User: The target is the Tyr recombinase domain of the tyrosine recombinase XerC from Lacticaseibacillus paracasei.

Target sequence: HLPQFFYEAEIQELFKTVAGKTPLDQRNRALLEVLYGTGIRVSECAKLTLNQVDFNTALLLIHGKGNKDRYVPFGQYAQQALRTYLKDGRQVLMAKSQAQHRYVFVNQYGRPITSRGIEYILDQLIKQTTLTANIHPHMLRHSFATHMLDHGADLRTVQELLGHASLSTTQIYTHVTMAHLKNEYM

Starting minibinder: MNIFSKYFSKEEIEEFKKNPKLLAKAMKKLLKEKGRLKLAKLSDETLAAIFQMIFFLDYIEEKRQ

Predicted starting complex, target first:
């Protein structure tokens, strides 16, 4: 079973890289938990603000392309990581900032993180693992989509939650299946 | 810890997996009771999609334990 295989090997190694307690470790843990556990775009994650996170319903409000909003659930690991980061690490990082703002994820100077910044962080974390360098931010999103389809979600559900109205089942399976086959026969 | 496990029995949740329209009605009632009126106005299809994702998240999180 492809999704199960990915989660047991690659994801566990990746999360070990963010086990620390520094403000940046807390940010990176929350960043991984959100991207991995919700399937939102890196750009959507970079623009996430505090009022878009509702811990009472465990839903994120995501402002997608073309001002199309959607609600995306986030699980217990993402909830715990976000609470820790928002209560502790984010406060420390924001103390370095010259301006107040409401973005969830900030850089080391307390400024809003960029999509490029998130991609750089993910690349550096992957390089700390024993994994091959085939895990990119887009693969996390596609792996999430594939797991949903394998779990009985219909294509419309995947499209709506991920904001991919035109993405076909074939496109989803082709990206993840090829990566899985490479790992199994290497 | 999803919203459904706080308010519905396991038997009710299994029935919701079989009947998305029943789920949507139950969710709208719960969301109205909790004062989440904007969420309660979402379409049945959207609420069913959120529900499917919540169950998927429970599945993957059980594998991480």
């Amino acid at each position: 079973h492809l999704p199960q295989f990915f989660y047991e090997a690659e994801i566990q190694e990746l999360f070990k890289t963010v086990a620390g307690k520094t403000p940046l470790d807390q940010r990176n843990r929350a960043l991984l938990e959100v991207l991995y556990g919700t399937g939102i775009r890196v750009s959507e994650c970079a623009k996430l603000t505090l009022n878009q996170v509702d811990f009472n319903t465990a839903l994120l409000l995501i402002h997608g392309k073309g001002n199309k909003d959607r609600y995306v659930p986030f699980g217990q690991y993402a909830q715990q990581a976000l609470r820790t980061y928002l209560k502790d690490g984010r406060q420390v990082l924001m103390a370095k900032s010259q301006a107040q703002h409401r973005y969830v994820f900030v850089n080391q100077y307390g400024r809003p993180i960029t999509s490029r910044g998130i991609e750089y962080i993910l690349d550096q974390l992957i390089k700390q693992t024993t994994l091959t360098a085939n895990i990119h931010p887009h693969m996390l999103r596609h792996s999430f989509a594939t797991h949903m389809l394998d779990h009985g979600a219909d294509l419309r559900t995947v499209q709506e939650l991920l904001g991919h109205a035109s993405l076909s089942t074939t496109q989803i399976y082709t990206h993840v299946t090829m990566a899985h086959l490479k790992n199994e026969y290497m | 810890m999803n919203i459904f496990s706080k308010y519905f029995s396991k038997e009710e949740i299994e029935e919701f997996k079989k009947n998305p329209k029943l789920l949507a009605k139950a969710m709208k009632k719960l969301l109205k009771e909790k004062g989440r009126l904007k969420l309660a106005k979402l379409s049945d299809e959207t609420l069913a999609a959120i529900f499917q994702m919540i169950f998927f998240l429970d599945y993957i999180e059980e594998k991480r334990q």

Model: Every structure and effect described here is a computed prediction, not a measurement.

User: The starting design is the reference. Its Ile60 touches target Tyr7. With I60Q, does predicted binding go up, down or stay flat?

Model: Flat, so the reference stands. Gln60 hydrogen-bonds to target Tyr36 instead, apparently an even trade.

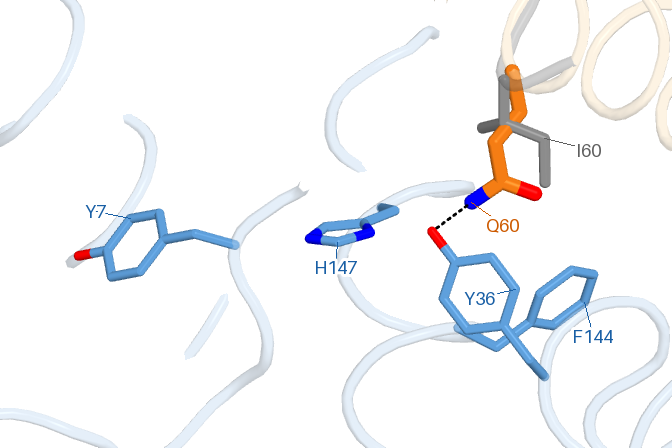
I60Q near target Tyr7 and Tyr36, with the old side chain gray, the new one orange and target residues blue. The close-ups each come from a single predicted structure, whose polar contacts are dashed; the discussion ignores those that don't recur across predictions.

User: Binder Arg64 lies against target Phe15 and Tyr77 and forms a salt bridge with Glu33, close to the like-charged Arg29. Does R64W reduce predicted binding?

Model: Yes, sharply, and the model can no longer place the binder reliably. Tryptophan is bulky and uncharged, so losing the salt bridge is a plausible cause.

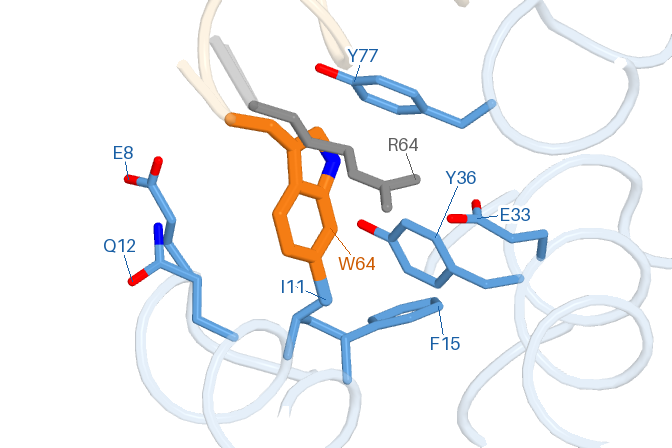
R64W near target Phe15, Glu33 and Tyr77.

User: On the same helix, Ala49 touches target Thr157 and Leu161, and Ile54 touches Pro73. Is A49M/I54Y a predicted gain in affinity?

Model: No, it is about unchanged. Met49 meets target Glu160, while Tyr54 keeps Pro73, adds Leu59 and hydrogen-bonds to the Thr57 backbone. Binder Met53 loses target Thr38 and Val72, perhaps cancelling those gains.

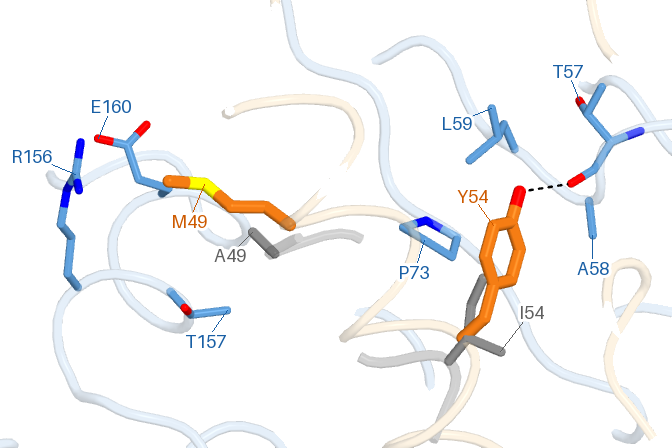
A49M/I54Y near target Thr57, Leu59, Pro73 and Glu160.

User: Binder Ile50 also rests on target Pro73. Would ordering I50Y give me a better binder?

Model: No, a worse one is predicted. Tyr50 adds contacts with target Leu161 and Tyr71, including a backbone hydrogen bond, but binder Leu42 loses Tyr71. The ring may crowd a site that isoleucine already fits.

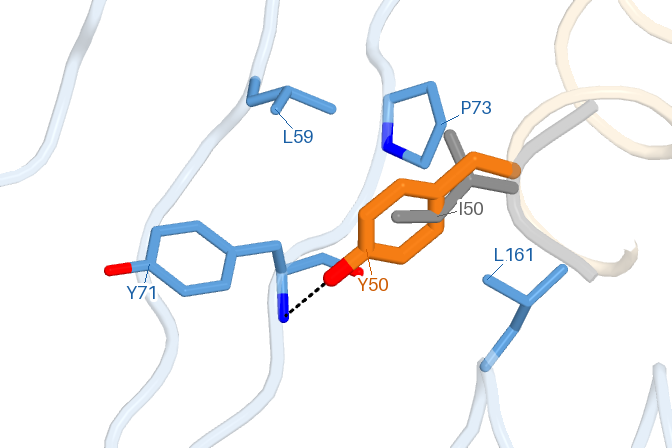
I50Y near target Tyr71, Pro73 and Leu161.

User: Binder Glu61 lies along target Gly75, Gln76 and Tyr77, hydrogen-bonding to the backbone of the last two. Up, down or flat for E61L?

Model: Predicted binding goes down. Leu61 touches target Tyr36 and Tyr77, and the binder shifts, gaining contacts near its N-terminus while loosening at target Thr57, Leu59 and Tyr71. Leucine's side chain cannot accept hydrogen bonds, which probably removes an anchor.

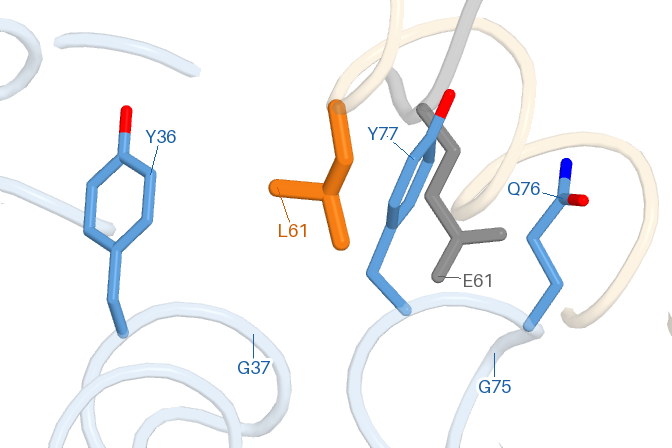
E61L near target Tyr36, Gln76 and Tyr77.

User: Does I60M/E61D, replacing the residues that meet target Tyr7 and the Gln76 and Tyr77 backbone, reduce predicted binding?

Model: No, it increases it, and this design becomes the reference. Met60 settles against target Tyr36 and Phe144, and Asp61 keeps the Gln76 hydrogen bond. A flexible hydrophobic chain may suit those rings while the shorter acid preserves the anchor, but neither mutation can be credited alone.

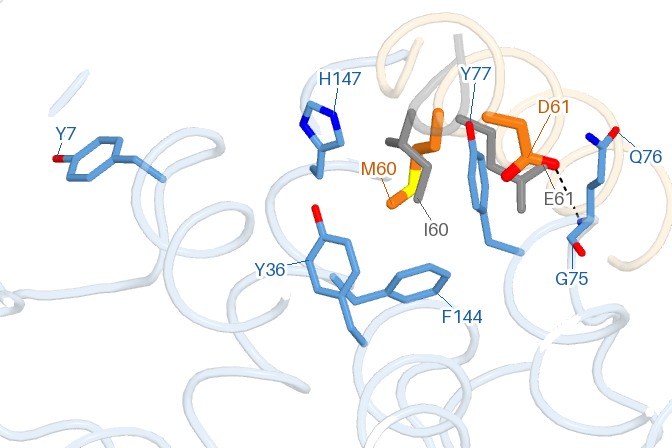
I60M/E61D near target Tyr36, Gln76, Tyr77 and Phe144.

User: Binder Leu30, on the third helix, has no lasting target contact, and Ile54 touches target Pro73. Does L30Y/I54V raise predicted affinity?

Model: No, it stays about level, and neither is kept. Val54 still reaches Pro73. Tyr30 hydrogen-bonds to the target's Thr57 backbone and binder Leu31 and Lys34 join that loop, but binder Leu39 loses target Leu59, possibly offsetting this.

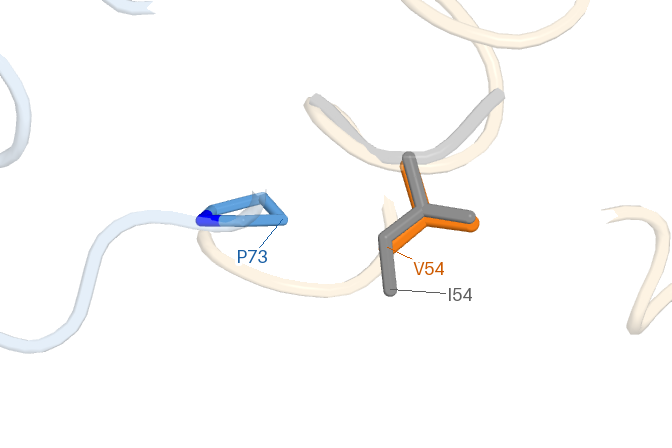
I54V beside target Pro73.

User: Binder Arg36, in a loop, forms a salt bridge with target Asp54 and touches Thr57. Would R36K/I54V, which also shortens the side chain on target Pro73, be a better binder to order?

Model: No, the prediction is an equivalent one. Both residues keep their predecessors' contacts, as suits such conservative swaps.

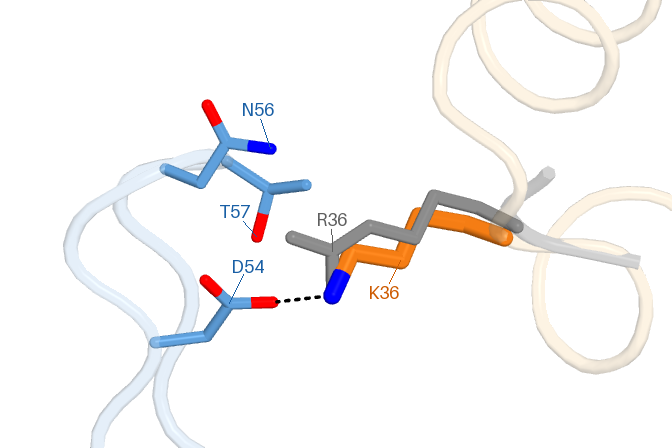
R36K near target Asp54, Asn56 and Thr57.

User: Binder Gln52 touches target Thr157, and Phe56 sits among target Phe144, His147, Met148 and His151. Which way does Q52R/F56L move predicted binding?

Model: Down. Arg52 hydrogen-bonds to Thr157, but Leu56 reaches only Met148 and Ala153, and binder Ala49 and Met53 lose contacts too. The missing aromatic ring is a likely cause, though the mutations are not separated.

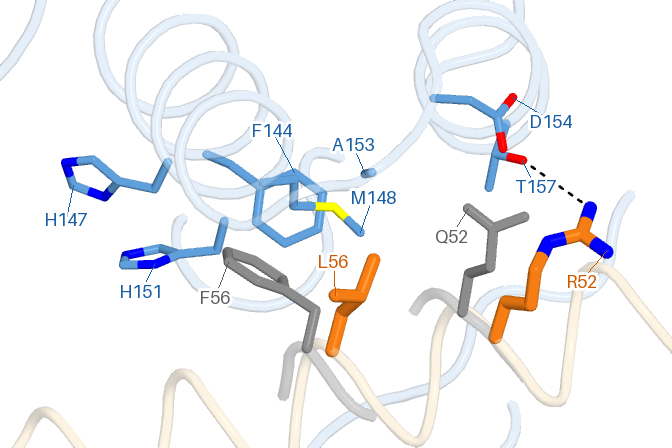
Q52R/F56L near target Phe144, His147, Met148, His151 and Thr157.

User: Binder Thr46 hydrogen-bonds to target Glu160, and Tyr59 leans on target His151. Does T46N/Y59T weaken predicted binding?

Model: Yes, it does. Asn46 and Thr59 only graze those partners. Either the lost hydrogen bond or the lost ring contact could be responsible.

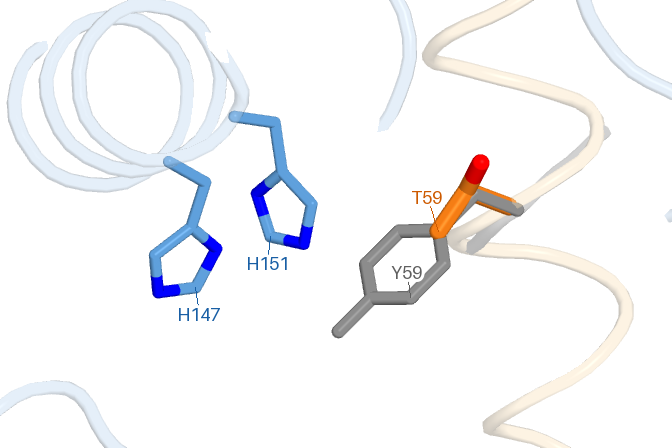
Y59T near target His147 and His151.

User: Neither Phe8 nor Leu30 of the binder has a persistent target contact. Is F8Y/L30Y expected to gain affinity?

Model: Yes, predicted affinity improves, making this the new reference. Tyr8 forms no stable contact. Tyr30 again bonds to the target's Thr57 backbone, with binder Leu31 touching Thr57 and Lys34 bonding to Asn56. Those contacts also appear in L30Y/I54V without a gain, so they do not fully explain the result.

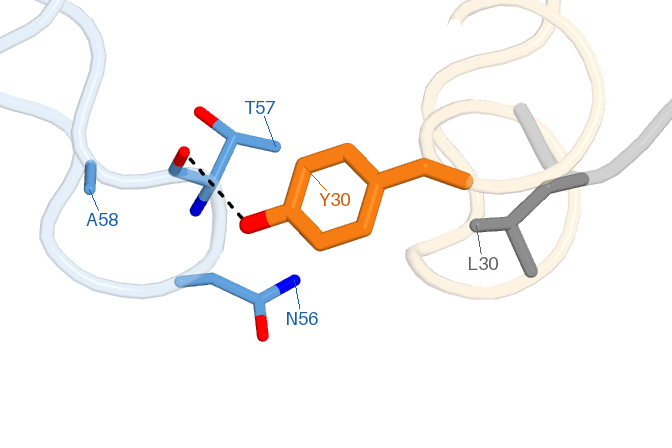
L30Y near target Asn56, Thr57 and Ala58.

User: Would ordering R64E, at the binder arginine between target Phe15, Tyr77, Arg29 and Glu33, get me a better binder?

Model: No, a far worse one is predicted, with no dependable binding pose. Glutamate might pair with Arg29, but would repel Glu33. Together with R64W, this suggests the site needs arginine's positive charge or shape.

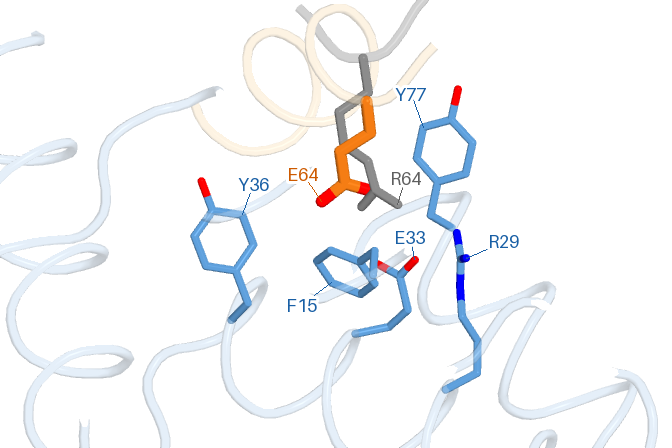
R64E near target Arg29, Glu33 and Tyr77.

User: Binder Arg36 pairs with target Asp54 and touches Asn56 and Thr57, while Leu39 contacts target Tyr71. Up, down or flat for R36H/L39M?

Model: Down, in the prediction. Met39 adds target Leu59, but His36 keeps only Thr57, and binder residues 30, 31 and 34 lose contacts with that loop. Short, mostly neutral histidine probably cannot sustain the salt bridge, although Met39 may share the blame.

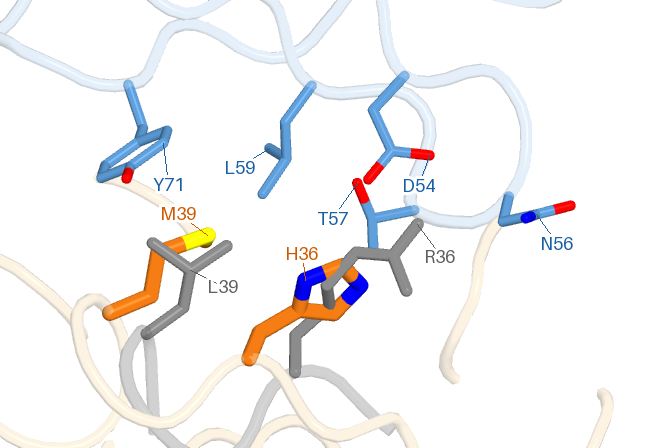
R36H/L39M near target Asp54, Thr57, Leu59 and Tyr71.

User: Binder Phe16, on the second helix, has no regular target contact, and Glu45 just brushes target Arg156. Does F16I/E45S reduce predicted binding?

Model: No, it increases it, and both mutations enter the reference. Ile16 makes no lasting contact and Ser45 only skims target Glu160, so the contacts do not explain the gain.

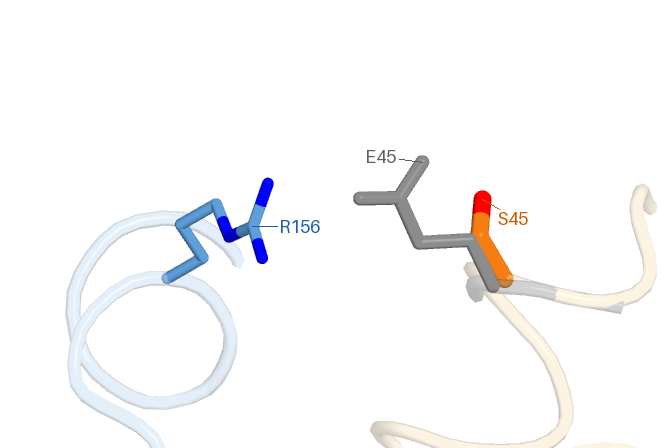
E45S near target Arg156.

User: Is R36K alone, at the binder's contact with target Asp54 and Thr57, a predicted gain in affinity?

Model: No, it is essentially unchanged, so arginine stays. Lys36 keeps both contacts, though binder Leu31 slips off Thr57. Either long, positive side chain seems to serve.

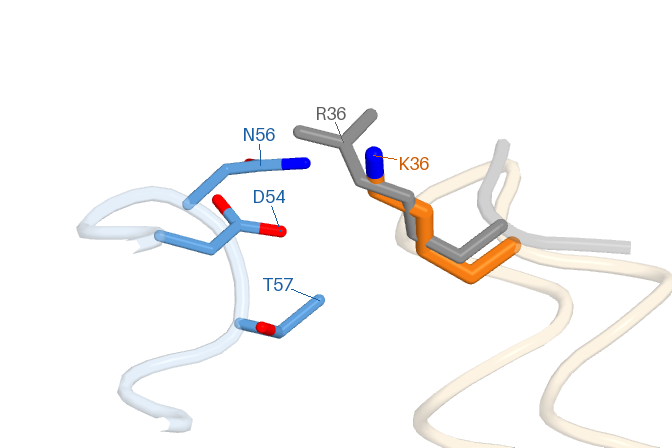
R36K beside target Asp54, Asn56 and Thr57.

User: Binder Leu23, on the third helix, makes no sustained target contact. Would ordering L23Q give me a better binder?

Model: Yes, a better one is predicted, and it becomes the reference. Gln23 makes no sustained contact either, so any benefit is presumably indirect, perhaps through the binder's own fold.

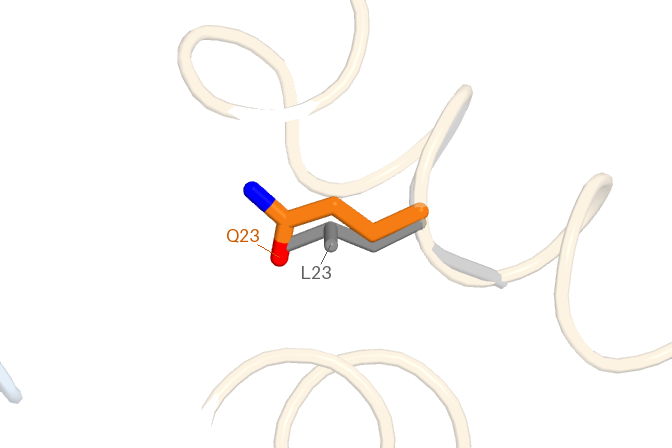
L23Q, with no target residue close enough to be drawn.

User: Which design is best overall?

Model: The one carrying F8Y/F16I/L23Q/L30Y/E45S/I60M/E61D. Its predicted binding is far better than the starting design's, and its interface is modelled with confidence.

Final sequence: MNIFSKYYSKEEIEEIKKNPKLQAKAMKKYLKEKGRLKLAKLSDSTLAAIFQMIFFLDYMDEKRQ

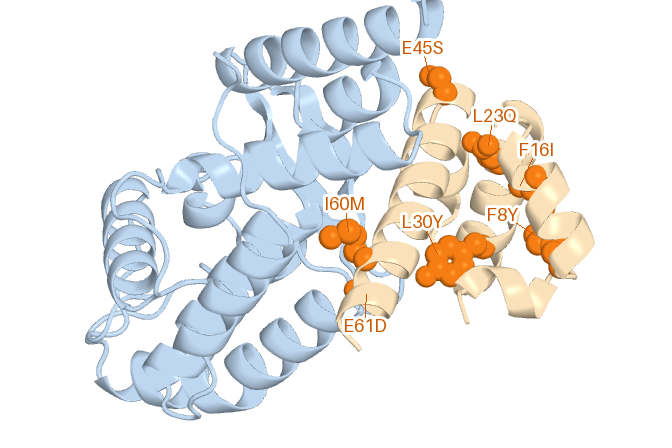
The whole final complex, with the target pale blue, the binder pale orange and side chains that differ from the start as orange spheres.

User: What does this target want from a binder?

Model: The predictions favor a long helix with a hydrophobic face and polar anchors. Binder Ile50, Met53, Phe56 and Leu57 cover the surface around target Pro73, Phe144, Met148 and Leu161, with Met60 against Tyr36. Position 54 appears to tolerate several sizes. The favored anchors are Arg64 at target Glu33, an acid at 61 for the Gln76 backbone, and arginine or lysine at 36 for Asp54. The best design also keeps Thr46 at target Glu160 and Tyr59 at His151, and adds Tyr30 at Thr57.

The predictions argue most strongly against tryptophan or glutamate at 64, and also against leucine at 61 and tyrosine at 50. Smaller residues at 56 and 59, asparagine at 46 and histidine at 36 are suspect, though each comes only in a pair. Extra contacts do not guarantee better predicted binding, and positions away from the interface can matter too.